Q: The target is a YdhG-like domain-containing protein from a Gemmatimonadota bacterium: MRALLATIAPTQQRLTATVRRWLRARLPAAHELVYEYADCVVLSFSPSGRGMEGILGIRTSEDEVRVYFNPGKGLADPEKLLQGTAKLTRWITVESAATLKRPAVVALVDQAIARNRIPFVHTGLGPVTIQSLRSKK

The starting nanobody is: QVQLVEYGGGSVQAGGYLRLSCVASGSDFSDDLMGWYRQAPGKERELVASILTPSSINYADSVKGRFTISRDNAKNTVYLQMNSLKPEDTAVYYCAALQIPPSFETYWGQGTQVTVSS

Here is the predicted structure of the unmutated complex.
């Protein structure tokens, strides 16, 4: 995991680590599924450990960090932070650690967790697994 | 527009076999997760099998040793070989594909009926 992030700017690496720790604290039993691509890394948080069943995610590229909500459609979003044109999935941009402290951001994450119906398969800390080694262009 | 279309469903006798295929269009899923879910009447949809790479495959316990998932990335297609079919395998089978970047969205096919008679 740390080696996969090493190809991304140090600022983005630090921000990703901050977002990751924050989400893991809120979903300690979730499996963290790591997908590496040529221009980004995606971290998916799945209660069941199945890739199709990720409920929150982090996408990190050279120039931005996003938090994804699957589903994001239907979350209460009075500040209109959610972005994306997919049927169900939405995301927000994380500009800094301060973004995570915003009540509107906390509320989105709390709603996503509260609406989850997928049983957690672990009672302790969920494992971290690398799902893809496809770093080729 | 992403589309997933299932083929190969039908009726067979217990002990028989079927091969399902799912052709994806509108995006290339070669670096993405593809798989099969099924839903029997009155039951929740359940994972049958998923494949990311040939070394990263998951099966439901109820189908291990009987079903085999594979993919042909040149055809943007995923397959499910179903052997030693049992009446409890009767369900609508749905193809699923997770587009990890850019959307982090799961797409679903319309489903194909598999009926196994005793």

Where do they meet?

A: On target strands carrying Tyr35, Val42 and Tyr68, and on loops around Met52, Thr89 and Arg134. Numbering is sequential along each chain, without an antibody scheme. All structures and outcomes here are computed, not measured.

Q: The first step swaps p.Ser30Pro and p.Gly35Ser in CDR1 and p.Thr53Ser in CDR2. Ser30 and Thr53 graze target Arg134, and Gly35 grazes target Met52. What happens?

A: Computed binding goes down sharply, with no reliable pose. Such faint contacts don't explain it, though proline may distort the loop.

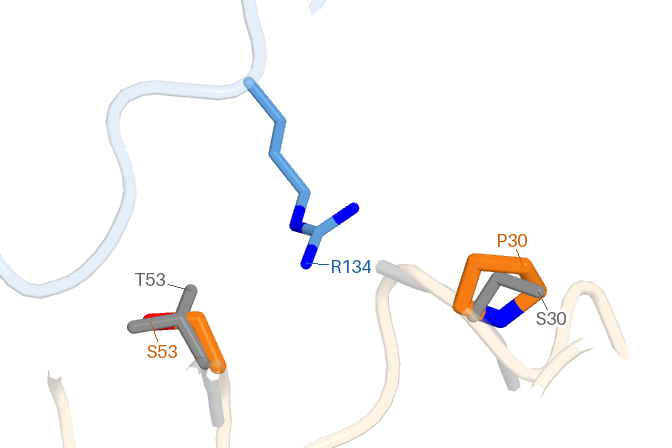
Binder p.Thr53Ser and p.Ser30Pro near target Arg134, overlaid on the earlier pose, with old side chains gray, new ones orange and target residues blue. Only one of the repeated predictions is pictured each time, with dashes for its possible hydrogen bonds; the text follows the consensus of the predictions, so the two can differ.

Q: What about p.Asp31Trp, p.Gly35Phe and p.Ile100Leu? Asp31 salt-bridges target Arg134, and Ile100, in CDR3, rests against target Tyr35, Tyr37 and Val42.

A: They are predicted to be very harmful, leaving the placement uncertain. Losing the charge pair or crowding position 35 could be responsible.

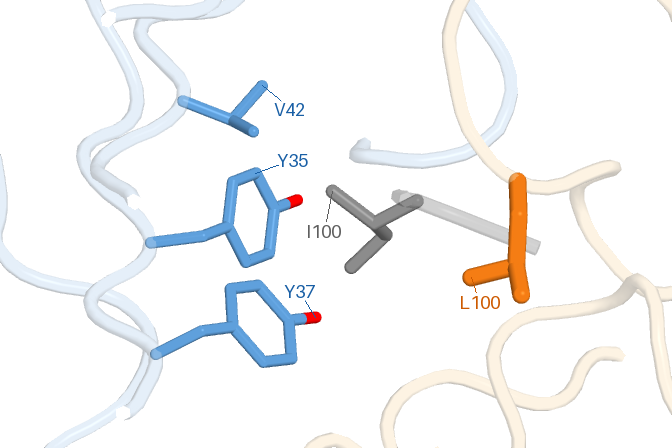
Binder p.Ile100Leu by target Tyr35, Tyr37 and Val42, overlaid on the earlier pose.

Q: Next come p.Leu33Val, p.Ala97Phe and p.Leu98Asp. Leu33 lies against target Gly51 and Met52; the other two, in CDR3, only skim that loop.

A: Computed binding goes far down, and no dependable pose emerges. A shorter side chain and a new charge may both suit the greasy methionine poorly.

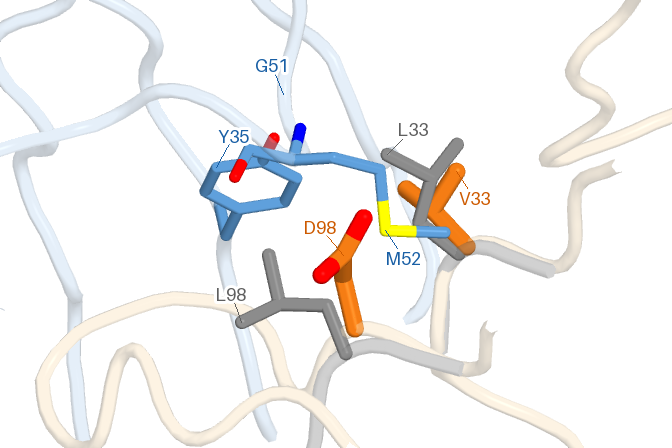
Binder p.Leu33Val and p.Leu98Asp by target Tyr35, Gly51 and Met52, overlaid on the earlier pose.

Q: And p.Ser56Arg, where CDR2 brushes target Gln131, with p.Ile100Leu again?

A: The pair is predicted to be strongly harmful, with no trustworthy pose. Target Tyr35, Tyr37 and Val42 may prefer isoleucine's branching, but leucine never appears alone.

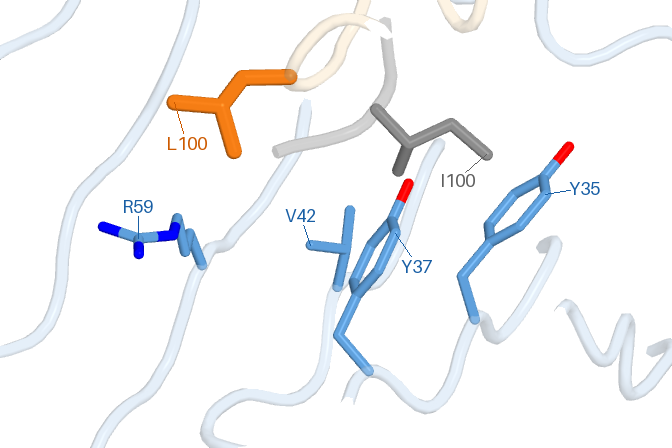
Binder p.Ile100Leu near target Tyr35, Tyr37, Val42 and Arg59.

Q: How do p.Ser103Trp and p.Glu105Ala fare in CDR3? Ser103 skims target Tyr68 and Thr89; Glu105 hydrogen-bonds to the target backbone from Lys87 to Thr89.

A: Down goes computed binding, steeply, and the pose is unresolved. Alanine has no carboxylate to accept those bonds, a plausible cause.

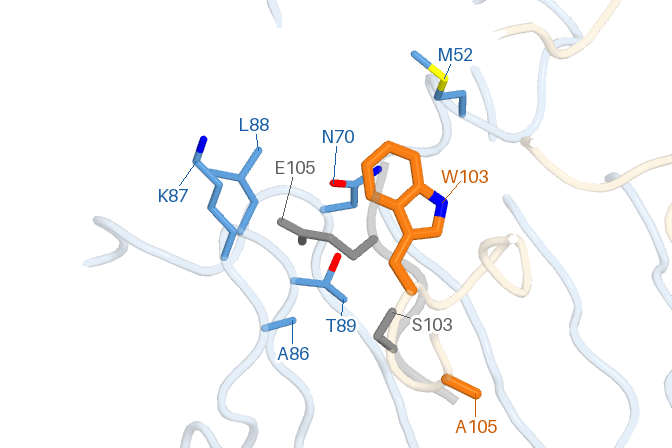
Binder p.Ser103Trp and p.Glu105Ala near target Met52, Asn70 and Ala86 to Thr89.

Q: Suppose the swaps are p.Leu98Lys, at the edge of target Gly51 and Met52, and p.Ser103Thr?

A: These are predicted to be very harmful, giving no convincing pose. Lysine may be awkward beside methionine, though the old contacts are too light to say.

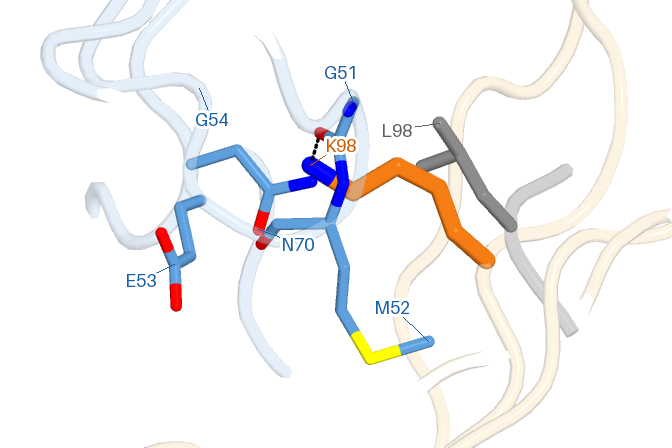
Binder p.Leu98Lys near target Gly51 to Gly54 and Asn70.

Q: Now p.Asp32Pro joins p.Gly35Ser and p.Ser103Thr. Asp32 only grazes target Tyr37.

A: Computed binding goes down heavily, without a reliable placement. The contacts offer no explanation; altered loop shape is a possibility.

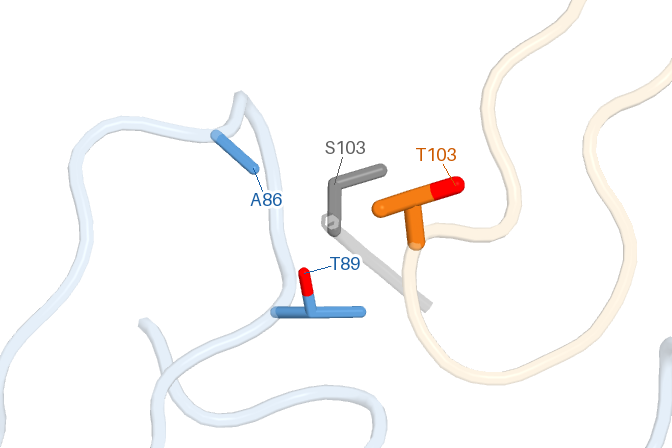
Binder p.Ser103Thr near target Ala86 and Thr89.

Q: What of p.Asp28Ile in CDR1 and p.Asn58Asp in CDR2? Neither old residue steadily touches the target.

A: Computed binding goes up greatly, and this becomes the working design. Asp58 meets target Arg50, plausibly helped by opposite charges, while Ile28 makes no steady contact. Binder Leu47 gains target Met52, though binder Tyr37 loses its hydrogen bond to target Glu53. Neither swap can take sole credit.

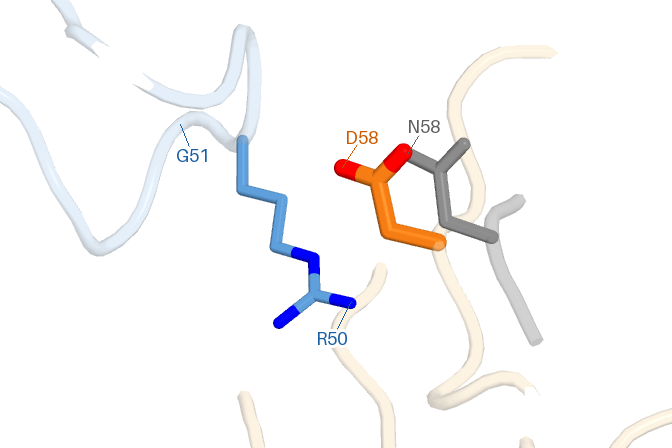
Binder p.Asn58Asp beside target Arg50 and Gly51.

Q: On that background come p.Ser56Ala, p.Ile100Ser and p.Phe104Tyr. Ser56 now hydrogen-bonds to target Gln131. Phe104, in CDR3, nestles among target Val42, Ser44, Gly54, Leu56, Gly57, Tyr68, Asn70 and Thr89.

A: The set is predicted to be very harmful. Ala56 loses the bond, Ser100 keeps only target Tyr37, and Tyr104 loses target Ser44, Gly54, Leu56 and Gly57. Added polarity probably suits these largely nonpolar surfaces poorly.

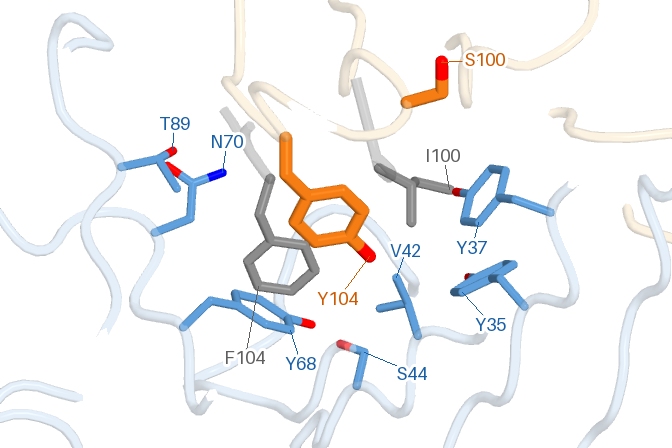
Binder p.Phe104Tyr and p.Ile100Ser with target Tyr35, Tyr37, Val42, Ser44, Tyr68, Asn70 and Thr89.

Q: And p.Asp31Thr, p.Leu33Arg and p.Glu105Gln? The old residues contact target Tyr37, Gly51 and Met52, and Ala86 to Thr89, respectively.

A: Computed binding goes a long way down, leaving no credible pose. Removing acids and adding arginine may be unfavorable at a site rich in basic residues.

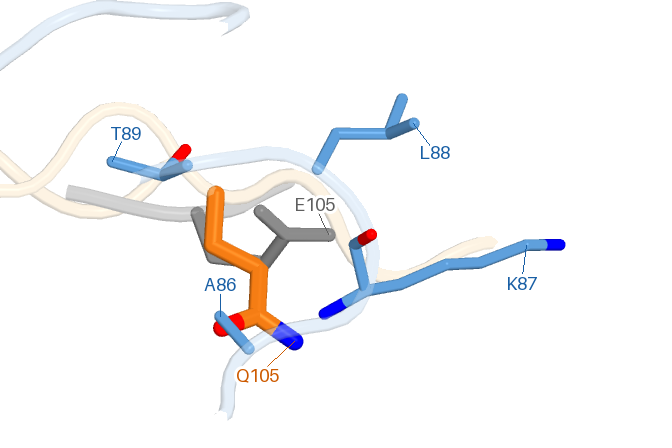
Binder p.Glu105Gln by target Ala86 to Thr89, overlaid on the earlier pose.

Q: Consider p.Leu33Ile, p.Asp58Ala and p.Pro102Phe. Leu33 touches target Met52, Asp58 meets target Arg50, and Pro102's backbone bonds to target Tyr68.

A: Together they are predicted to be strongly harmful. Ile33 adds target Tyr35 and Phe102 keeps the backbone bond, but Ala58 loses Arg50. That loss, or a looser CDR3 without proline, may explain it.

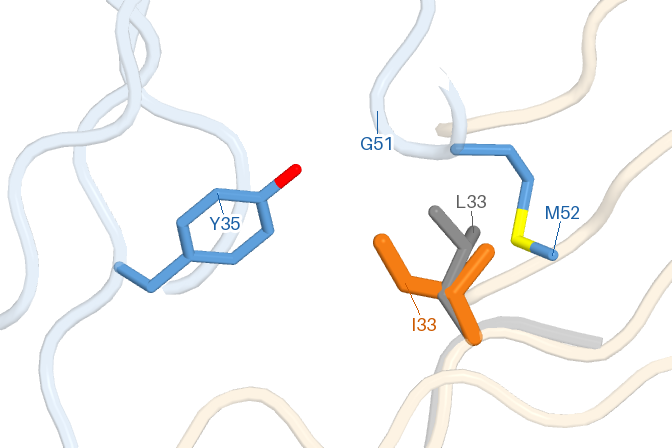
Binder p.Leu33Ile with target Tyr35, Gly51 and Met52.

Q: What follows from p.Asp58Pro, p.Leu98Tyr and p.Glu105Arg? Leu98 now leans on target Met52, and the acids face target Arg50 and the Lys87 loop.

A: Computed binding goes down drastically, and the placement is doubtful. Arginine is ill suited to replace glutamate's bonds, and the charge near Arg50 disappears too.

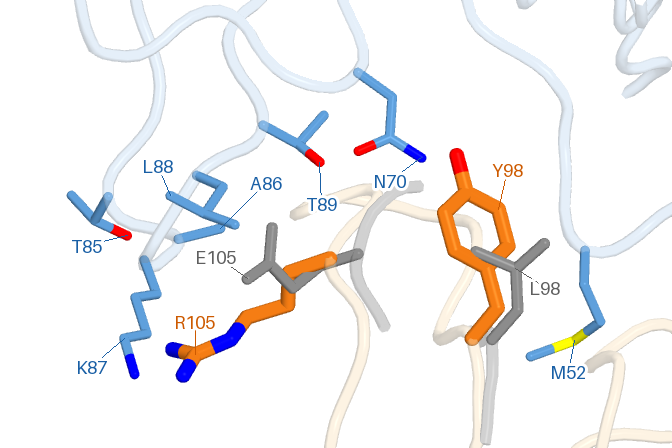
Binder p.Glu105Arg and p.Leu98Tyr by target Met52, Asn70 and Thr85 to Thr89, overlaid on the earlier pose.

Q: How about p.Leu33Gln, at target Gly51 and Met52, with p.Phe104His, in the pocket by target Gly57?

A: That step is predicted to be very harmful. Gln33 keeps only Met52, while His104 gains target Arg59 but loses much of the pocket. Both replacements are probably too polar.

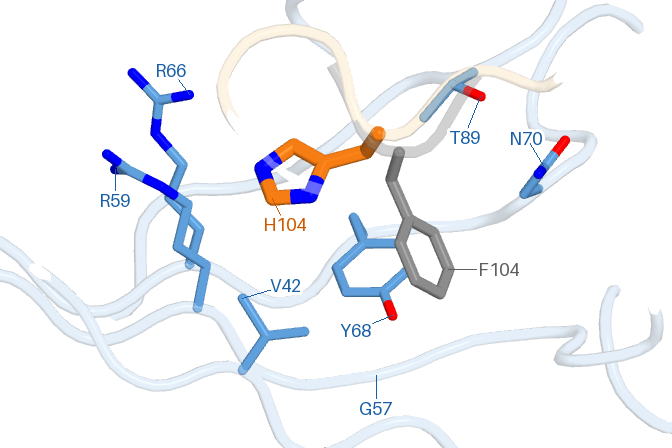
Binder p.Phe104His with target Val42, Gly57, Arg59, Arg66, Tyr68, Asn70 and Thr89.

Q: Next are p.Leu33Phe, p.Ser56Val and p.Pro101Ala. Leu33 covers target Gly51 and Met52, Ser56 bonds to target Gln131, and Pro101 touches target Tyr37 and Cys40.

A: Computed binding goes up, making this the working design. Phe33 also reaches target Tyr35, Val56 rests against Gln131, and Ala101 meets target Lys137. Binder Asp31 gains hydrogen bonds to the backbone of target Arg134 and Ser135. Aromatic packing and these bonds may both contribute, but no swap is isolated.

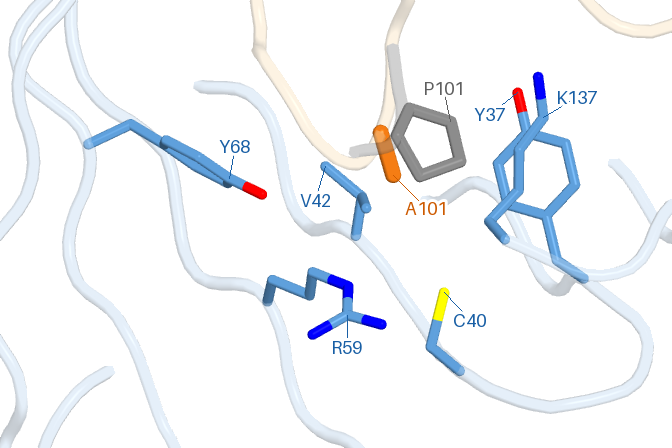
Binder p.Pro101Ala near target Tyr37, Cys40, Val42, Arg59, Tyr68 and Lys137.

Q: From there, p.Phe33Trp and p.Tyr59Phe? Phe33 spans target Tyr35, Gly51 and Met52; Tyr59, in CDR2, brushes target Arg50.

A: They are predicted to be harmless but no real gain, so the working design stays. Trp33 hydrogen-bonds to Tyr35 and Phe59's backbone to Arg50, while binder Asp31 loses bonds to target Tyr37 and Arg134. Gains and losses may cancel.

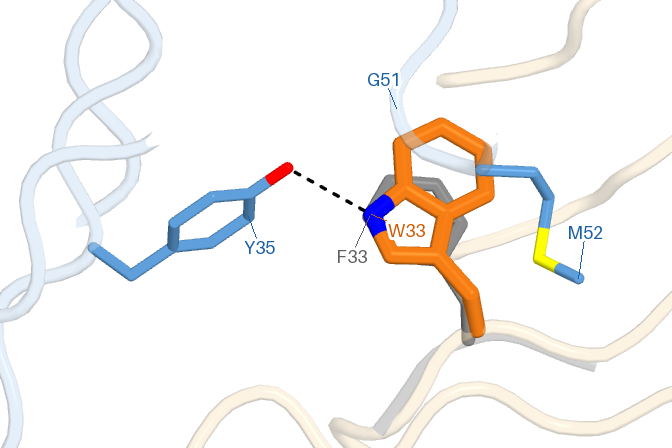
Binder p.Phe33Trp with target Tyr35, Gly51 and Met52.

Q: And p.Thr53Val, p.Asp58Val and p.Phe104Trp? Thr53 has no steady contact, Asp58 meets target Arg50, and Phe104 fills its pocket.

A: Computed binding goes down sharply. Val53 grazes target Gln131, Val58 touches Arg50 without a charge, and Trp104 keeps the pocket except target Asn70. Binder Asp31 also loses target Tyr37. The missing charge or larger ring could be responsible.

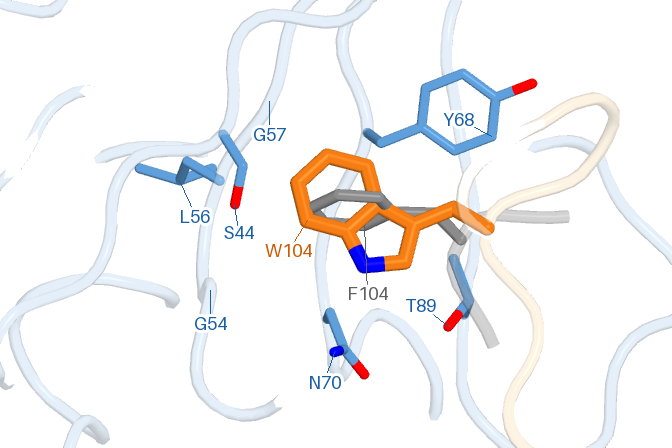
Binder p.Phe104Trp with target Ser44, Gly54, Leu56, Gly57, Tyr68, Asn70 and Thr89.

Q: Which design is best overall?

A: The one carrying p.Asp28Ile, p.Leu33Phe, p.Ser56Val, p.Asn58Asp and p.Pro101Ala, with computed binding far above the start: QVQLVEYGGGSVQAGGYLRLSCVASGSIFSDDFMGWYRQAPGKERELVASILTPSVIDYADSVKGRFTISRDNAKNTVYLQMNSLKPEDTAVYYCAALQIAPSFETYWGQGTQVTVSS

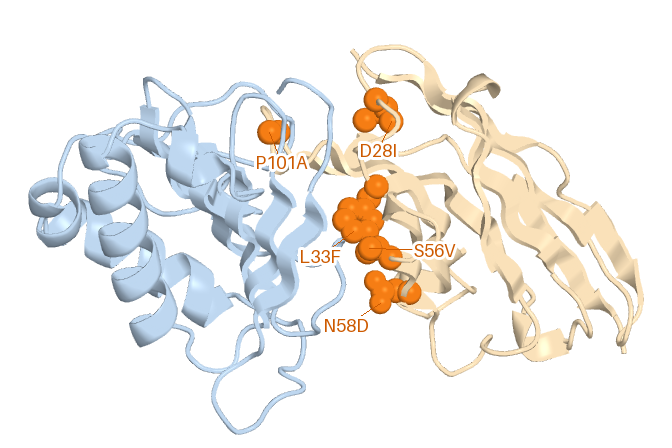
The final complex, with the target pale blue, the binder pale orange and changed side chains as orange spheres.

Q: What does this target want from a binder?

A: The predictions favor a CDR3 with Phe104 in the pocket by target Val42 and Tyr68, Ile100 against target Tyr35 and Tyr37, Pro102's backbone bonded to target Tyr68, and Glu105 gripping the target backbone from Lys87 to Thr89. Around target Met52 they favor nonpolar cover, including an aromatic at binder position 33 and Leu98. Acids suit the edges: binder Asp58 by target Arg50, Asp31 by target Ser135, and Asp32, which salt-bridges target Lys137 in the final design.

They disfavor combinations that replace Asp31, Asp58 or Glu105, alter Ile100 or Phe104, put polar side chains at 33 or 98, or add prolines to CDR1 or CDR2. Because swaps always come in groups, each single-position preference remains an inference.